The target is a DUF2240 family protein from Euryarchaeota, or possibly one domain of it. Its site is mostly helical, with hydrophobic side chains among polar groups and several arginines. The binder is a 65-residue minibinder that meets it mainly through helices 2 and 3.

Target sequence: MSLAITIAAPFRHARKDQLKKNEIVYYLAFKQHWMNINEANILIARAGEEGLIEMDGDMIRPLFDVSTIEIPLGYKPGSAVFERSDPVDDLLSRISKHTGIALAEIVAEQNQIVMEQFRGNLRSEAAVVILARRHGVEFQDLLPALREHLLKNE

Starting binder: PTLKELKKEFRRMIKKILEKSKDPGALLVADMFFISNERKIKTVEDAIDKISFVKVVIKEFGLVN

The two are predicted to dock like this:
Amino acid sequence: MSLAITIAAPFRHARKDQLKKNEIVYYLAFKQHWMNINEANILIARAGEEGLIEMDGDMIRPLFDVSTIEIPLGYKPGSAVFERSDPVDDLLSRISKHTGIALAEIVAEQNQIVMEQFRGNLRSEAAVVILARRHGVEFQDLLPALREHLLKNE
Amino acid sequence: PTLKELKKEFRRMIKKILEKSKDPGALLVADMFFISNERKIKTVEDAIDKISFVKVVIKEFGLVN
């Protein structure tokens, strides 16, 4: 979540759907003073690894609708934005928040799908998408990160 | 049936889901299921199990085989 907010900010500020890498770095490091140049490069690399952005020639574009991202007043990214997030945990948390069901119960339901319907032969990335669909929770913004997570851990 | 024939049937079933479903979640789950399982089919028993799990995916999403 905070990675998506942080990477969305330069695109929302510029009102553009593509930016050069140096424009993103300038916004994050020099305009907002949220991070230094090295950290900005790490964040951009991480956003690419999580499937939030892609290169389109010499331009970078978001792979999600940045207009739906609300940037809170006084927002400042914490150090967690430089750490690789687990997109399965992110979607499980989203389901818990949307439904009001305790996170532990959502995790138990995920485990039940994997073990009872697939005898352990379903990856958690696919299981959490099934859960999101069952609970009517939107998940399209997390699909690229879920796929990358699956490919890295196959 | 041979292992080769069963692996071909597994791939056919996944391809059919990917070609016929309009549900983006079903498409992604089928794709993820294929990626995570295709290389793990080593025996006839494995292949039979994986085919049975594709049938569970079909049922879960209300798809037509």

Every complex here is a computed model, and every outcome is predicted rather than measured. Each round alters the running best, initially the starting binder, and only improvements are carried forward.

## Round 1: D49E

Q: Binder Asp49, in helix 3, forms a salt bridge with target Arg119. Is the D49E variant a stronger binder?

A: No, it is predicted to bind about as well. The longer glutamate keeps the charge and the bridge, which probably explains the tie, although binder Asn37 loses its hydrogen bond to the target's Asn121 backbone.

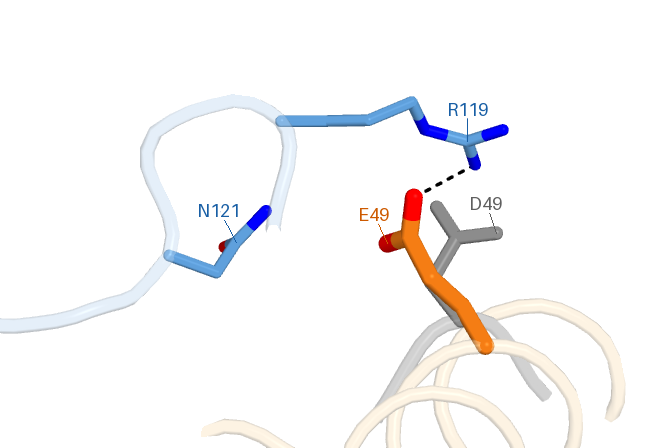
D49E, with the old side chain gray, the new one orange, and target Arg119 and Asn121 blue. The close-ups each come from a single predicted structure, whose polar contacts are dashed; some don't hold up in repeat predictions, and the text doesn't count them.

## Round 2: M32L

Q: Binder Met32, in helix 2, rests against target Glu125, Ala126, Leu146 and Leu150. Quick check on M32L: gain, loss, or wash?

A: A predicted wash. Leucine trades target Leu146 for Arg147 and keeps the other contacts, so another hydrophobic side chain of similar size seems to serve.

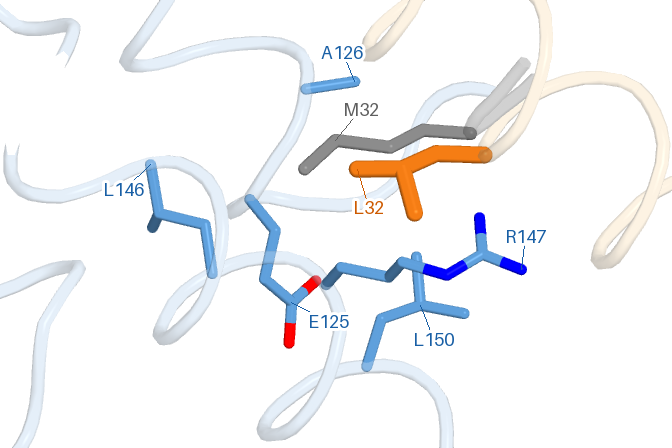
M32L among target Glu125, Ala126, Leu146, Arg147 and Leu150.

## Round 3: R39K

Q: Binder Arg39, in helix 2, only grazes target Glu154. If the running best acquires R39K, which way would binding move?

A: Probably nowhere; the prediction stays flat. Lysine finds no lasting partner, and binder Asn37 again loses its hydrogen bond. The arginine's glancing contact apparently contributes little.

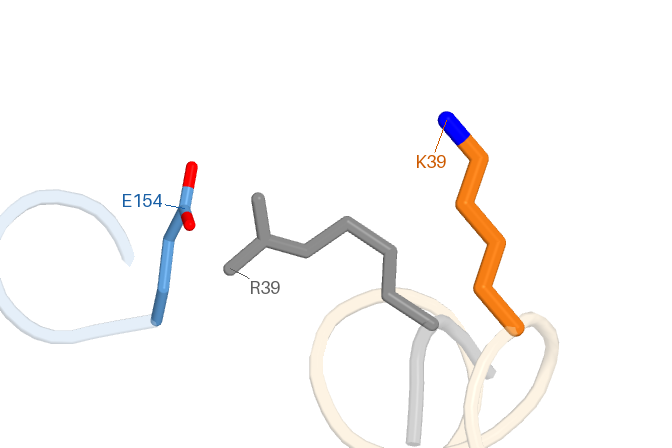
R39K near target Glu154.

## Round 4: E60P

Q: Binder Glu60, in helix 3, touches target Ile130 and forms a salt bridge with Arg134. Is the E60P variant a stronger binder?

A: No, it is predicted to be weaker, and its placement on the target is uncertain. Proline removes the charge and tends to disrupt helices; either could be responsible.

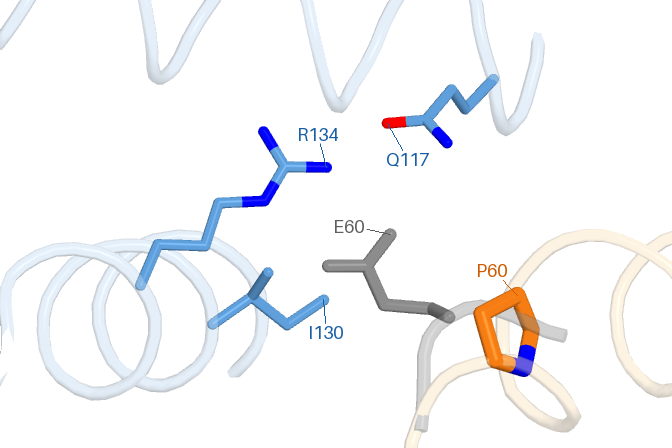
E60P laid onto the earlier design's pose, near target Gln117, Ile130 and Arg134.

## Round 5: S36K

Q: Binder Ser36, in helix 2, brushes target Arg123. Is S36K a gain, a loss, or a wash?

A: A predicted loss, with no reliable model of the complex. A long, positive lysine may crowd this spot or be repelled by the arginine.

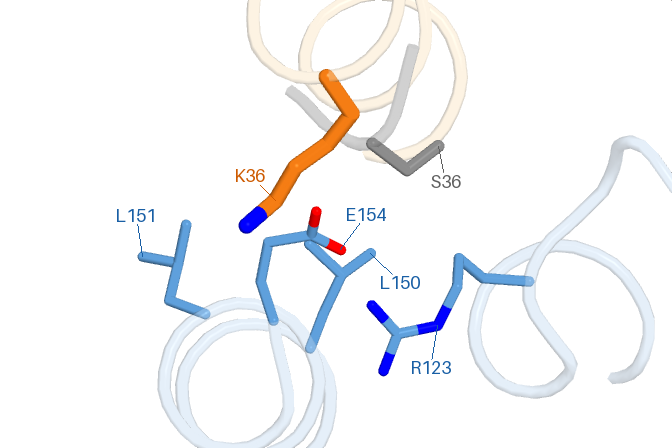
S36K near target Arg123, Leu150, Leu151 and Glu154.

## Round 6: V56F

Q: Binder Val56, in helix 3, sits against target Phe118. With V56F, which direction would binding move?

A: Downward, the prediction says, and no clear binding arrangement emerges. Both side chains are hydrophobic, so the likely problem is too little room for a ring.

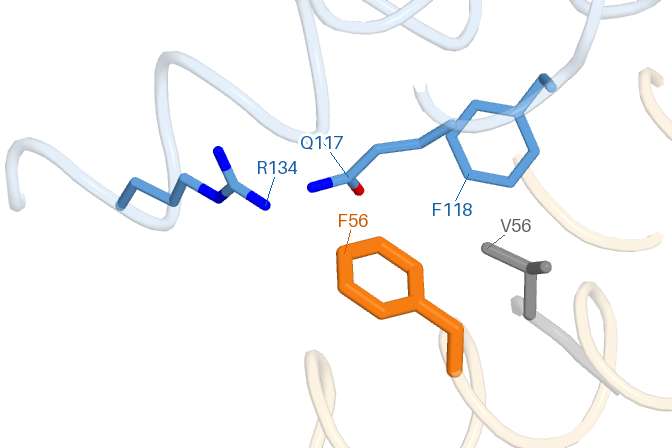
V56F beside target Gln117, Phe118 and Arg134.

## Round 7: R39N and E60W

Q: Binder Arg39 skims target Glu154, while binder Glu60 meets target Ile130 and Arg134. Is the variant with R39N and E60W a stronger binder?

A: No, it is expected to be weaker and cannot be placed reliably. Exchanging a salt bridge for bulky tryptophan is a plausible cause, but the two substitutions' effects cannot be separated.

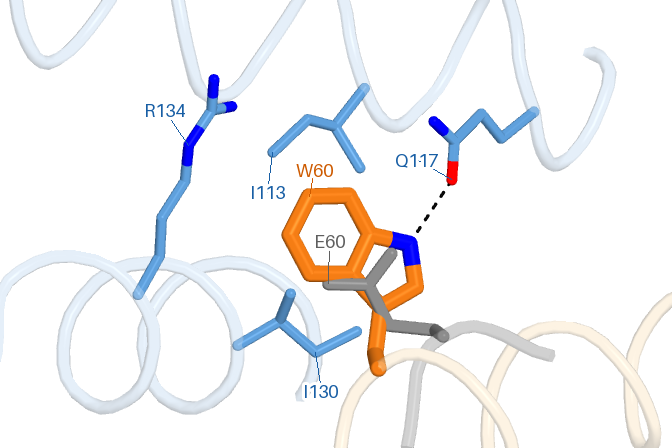
E60W near target Ile113, Gln117, Ile130 and Arg134.

## Round 8: D23Y

Q: Binder Asp23, in the loop before helix 2, forms a salt bridge with target Arg133. Quick check on D23Y: gain, loss, or wash?

A: A computed loss, leaving the contacts uncertain. Tyrosine both removes the charge and adds a large ring, and this round alone cannot say which matters.

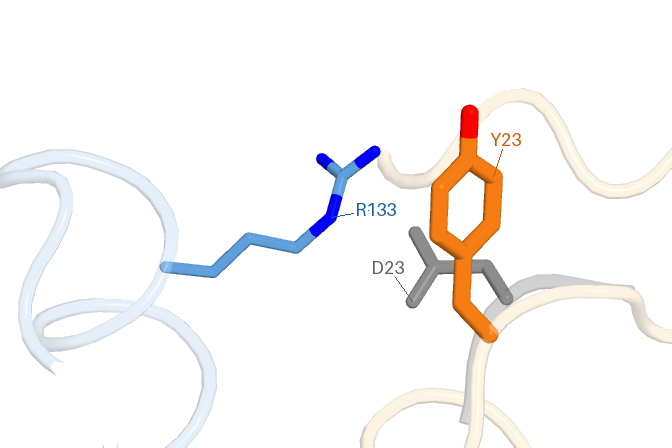
D23Y beside target Arg133.

## Round 9: F61N

Q: Binder Phe61, in helix 3, lies against target Ile130 and Arg133. If the running best acquires F61N, where would binding go?

A: Most likely down, and the model yields no dependable placement. Small, polar asparagine probably cannot replace the ring's packing against isoleucine and the arginine's hydrocarbon stem.

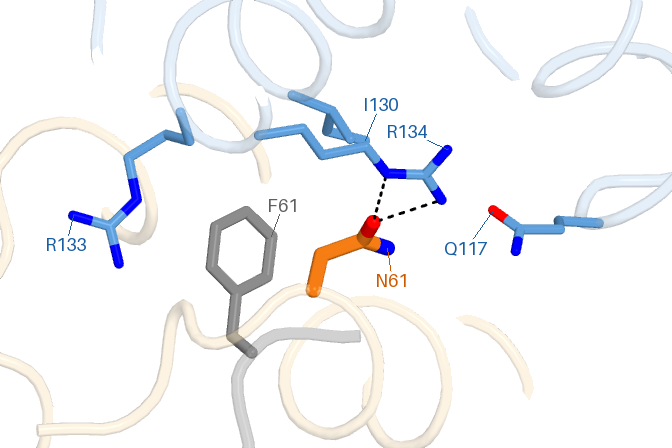
F61N near target Gln117, Ile130, Arg133 and Arg134.

## Round 10: F61W

Q: F61W enlarges the same binder ring that touches target Ile130 and Arg133. Is this variant a stronger binder?

A: No, it is modelled as weaker, again without a settled pose. Since asparagine also fares poorly, the site seems to prefer a nonpolar group of about phenylalanine's size.

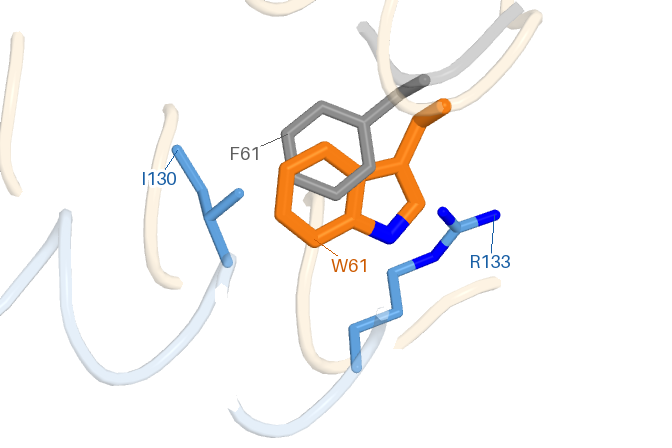
F61W beside target Ile130 and Arg133.

## Round 11: V29M and F53Y

Q: Binder Val29, in helix 2, contacts target Ala126, Val129 and Ile130; binder Phe53, in helix 3, contacts target Phe118, Arg119 and Asn121. V29M with F53Y: gain, loss, or wash?

A: A predicted loss, with no trustworthy contacts to inspect. Methionine may overfill valine's space, or tyrosine's hydroxyl may fit badly; neither is tested alone.

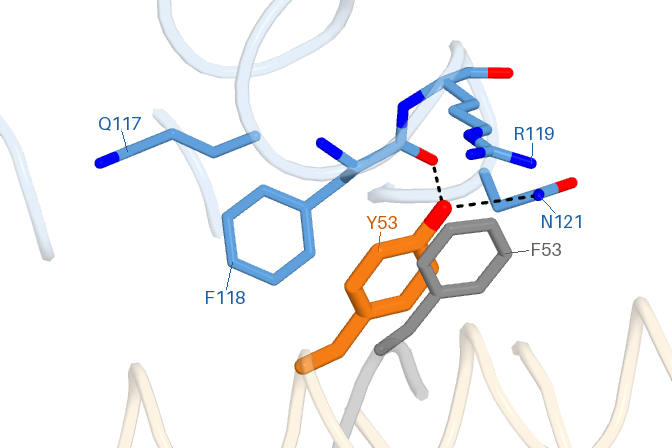
F53Y near target Gln117, Phe118, Arg119 and Asn121.

## Round 12: V57I

Q: Binder Val57, in helix 3, leans on target Phe118. With V57I, which direction would binding move?

A: Upward, by a large predicted margin, making this the running best. Ile57 still touches Phe118, while binder Phe33 loses contact with that ring. The extra carbon may fill space more snugly, though the contacts alone do not explain so large a gain.

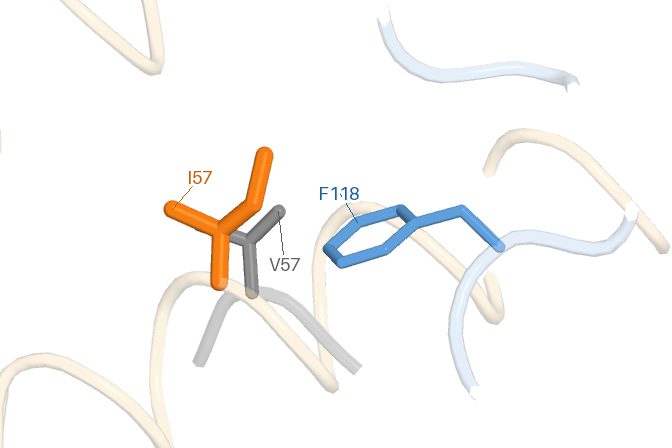
V57I beside target Phe118.

## Round 13: D49E and F53N

Q: Binder Asp49 pairs with target Arg119, and binder Phe53 touches target Phe118, Arg119 and Asn121. Is the variant with D49E and F53N a stronger binder?

A: Yes, it is predicted to be stronger, and both substitutions join the running best. Glu49 keeps the salt bridge and also lies against Arg119, Asn53 retains contact with Phe118, and both hydrogen-bond to Asn121. Binder Met32 now reaches target Arg147, and binder Phe33 reaches target Asn121.

Better polar pairing around Asn121 may explain the gain. D49E alone is neutral in round 1, but that design lacks Ile57, so the credit stays with the pair.

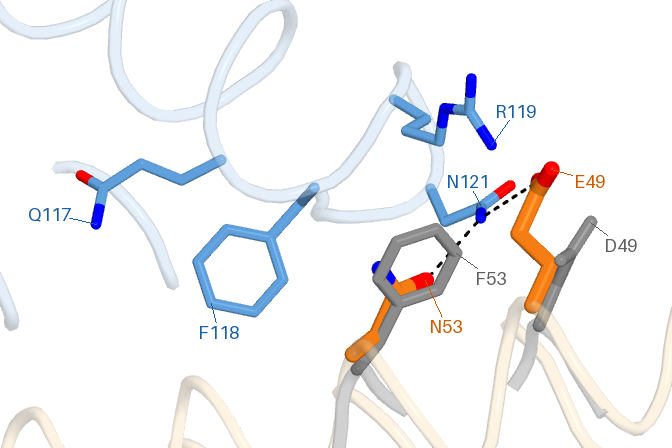
D49E and F53N near target Gln117, Phe118, Arg119 and Asn121.

## Round 14: L27K

Q: Binder Leu27, in helix 2, has no consistent contact with the target. Quick check on L27K: gain, loss, or wash?

A: A computed wash. Lysine also stays clear of the target, probably why its charge is tolerated. Elsewhere, binder Phe61 gains a backbone hydrogen bond with target Arg133, while binder Met32 loses target Leu146 and Arg147.

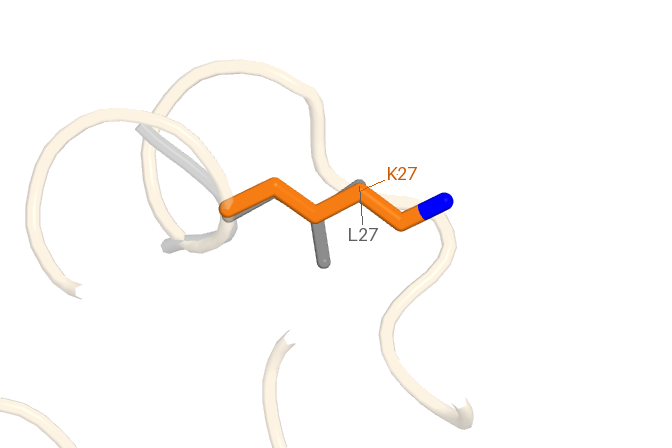
L27K, with no target residue close enough to draw.

## Round 15: D31S

Q: Binder Asp31, in helix 2, forms a salt bridge with target Arg147. If the running best acquires D31S, which way would binding move?

A: Downward, according to the model. Serine holds no steady contact, and binder Met32 also loses touch with Arg147. A short, neutral hydroxyl apparently cannot stand in for the negative charge.

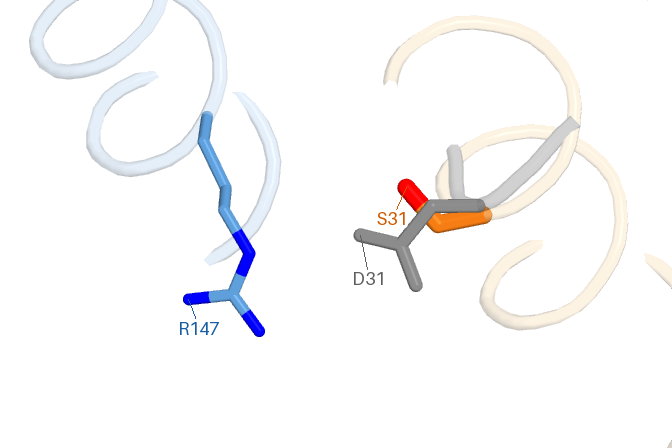
D31S beside target Arg147.

## Round 16: M32Q

Q: Binder Met32 currently touches target Glu125, Ala126, Leu146, Arg147 and Leu150. Is the M32Q variant a stronger binder?

A: No, it is predicted to be weaker. Glutamine touches only target Arg123 and Leu150, and binder Ile35 loses target Leu151. New contacts from binder Pro24, Ser36 and Phe61 do not appear to compensate. Given that leucine is tolerated, this patch probably needs a hydrophobic side chain.

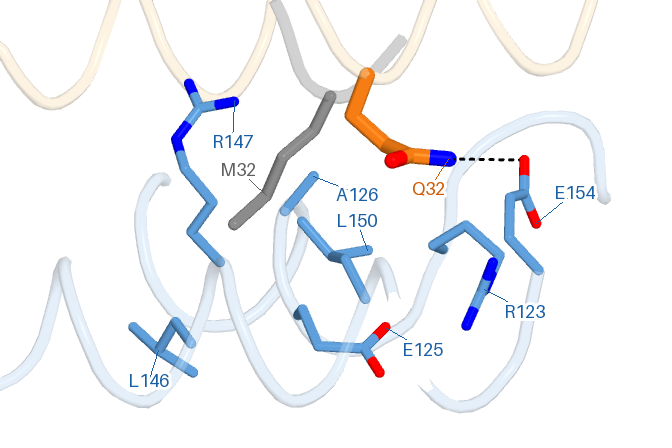
M32Q among target Arg123, Glu125, Ala126, Leu146, Arg147 and Leu150.

## Round 17: L28A

Q: Binder Leu28, in helix 2, now rests on target Leu143 and Arg147. Is L28A a gain, a loss, or a wash?

A: A predicted gain, and it becomes the running best. Alanine keeps only Leu143, and binder Met32 also loses Arg147. These contacts do not explain the improvement, though a smaller side chain might relieve crowding.

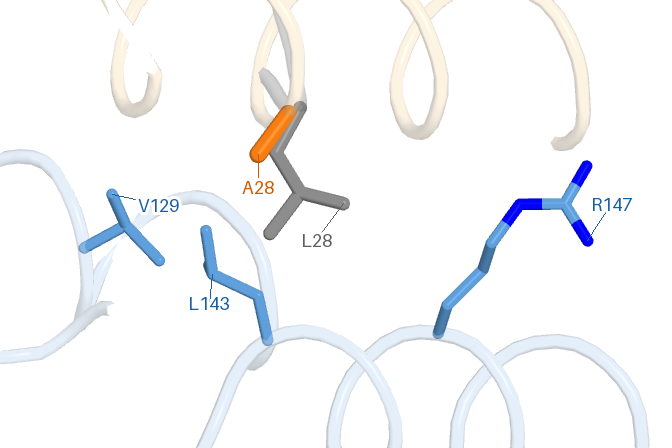
L28A near target Val129, Leu143 and Arg147.

## Round 18: N53V

Q: Binder Asn53 touches target Phe118 and hydrogen-bonds to Asn121. With N53V, which direction would binding move?

A: Downward, in the prediction. Valine touches both residues, but its side chain cannot hydrogen-bond. Among other shifts, binder Asn37 loses its bond to the Asn121 backbone, and binder Glu49 its packing against target Arg119. The polar network here seems to matter more than added hydrophobicity.

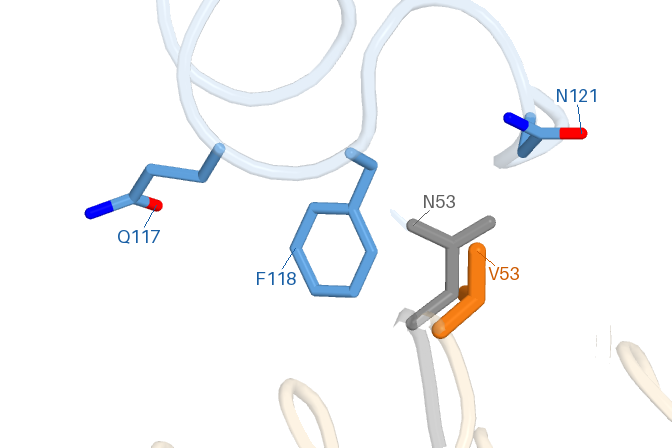
N53V beside target Gln117, Phe118 and Asn121.

## Round 19: D23S

Q: Binder Asp23 still forms its salt bridge with target Arg133. Is the D23S variant a stronger binder?

A: No, it is expected to bind about as well, so Asp23 stays. Serine has no stable partner, while binder Glu60 gains a backbone hydrogen bond with Arg133. The bridge appears dispensable here, suggesting that tyrosine's trouble in round 8 is bulk.

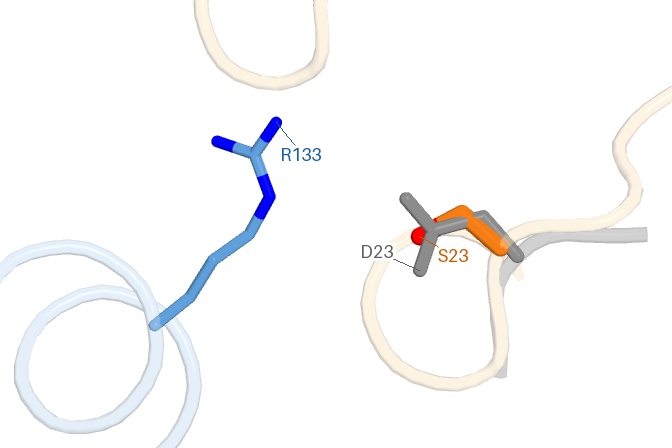
D23S beside target Arg133.

## What the target wants

The overall best is the round 17 design, which carries L28A, D49E, F53N and V57I and is predicted to bind far better than the start.

Final binder: PTLKELKKEFRRMIKKILEKSKDPGALAVADMFFISNERKIKTVEDAIEKISNVKVIIKEFGLVN

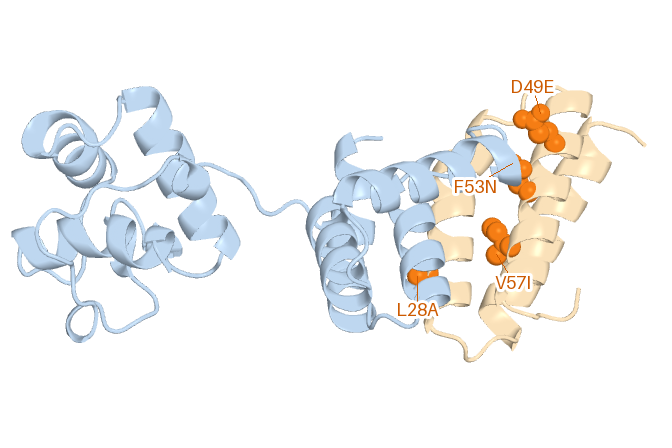
The final complex, with the target pale blue, the binder pale orange, and side chains that differ from the start as orange spheres.

The predictions favor closely sized hydrophobic side chains: binder Val56 and especially Ile57 against target Phe118, binder Val29 and Phe61 around target Ile130, and methionine or leucine at binder position 32, joining Ile35 against target Leu150. At binder position 28, they prefer alanine to leucine.

They also favor hydrogen bonds to target Asn121, supplied by binder Asn37, Glu49, Lys50 and Asn53, and acids at binder positions 31, 49 and 60, facing target Arg147, Arg119 and Arg134 respectively. On the binder, they argue against large rings at 23 and 56, serine at 31, glutamine at 32, lysine at 36, valine at 53, proline at 60, and asparagine or tryptophan at 61.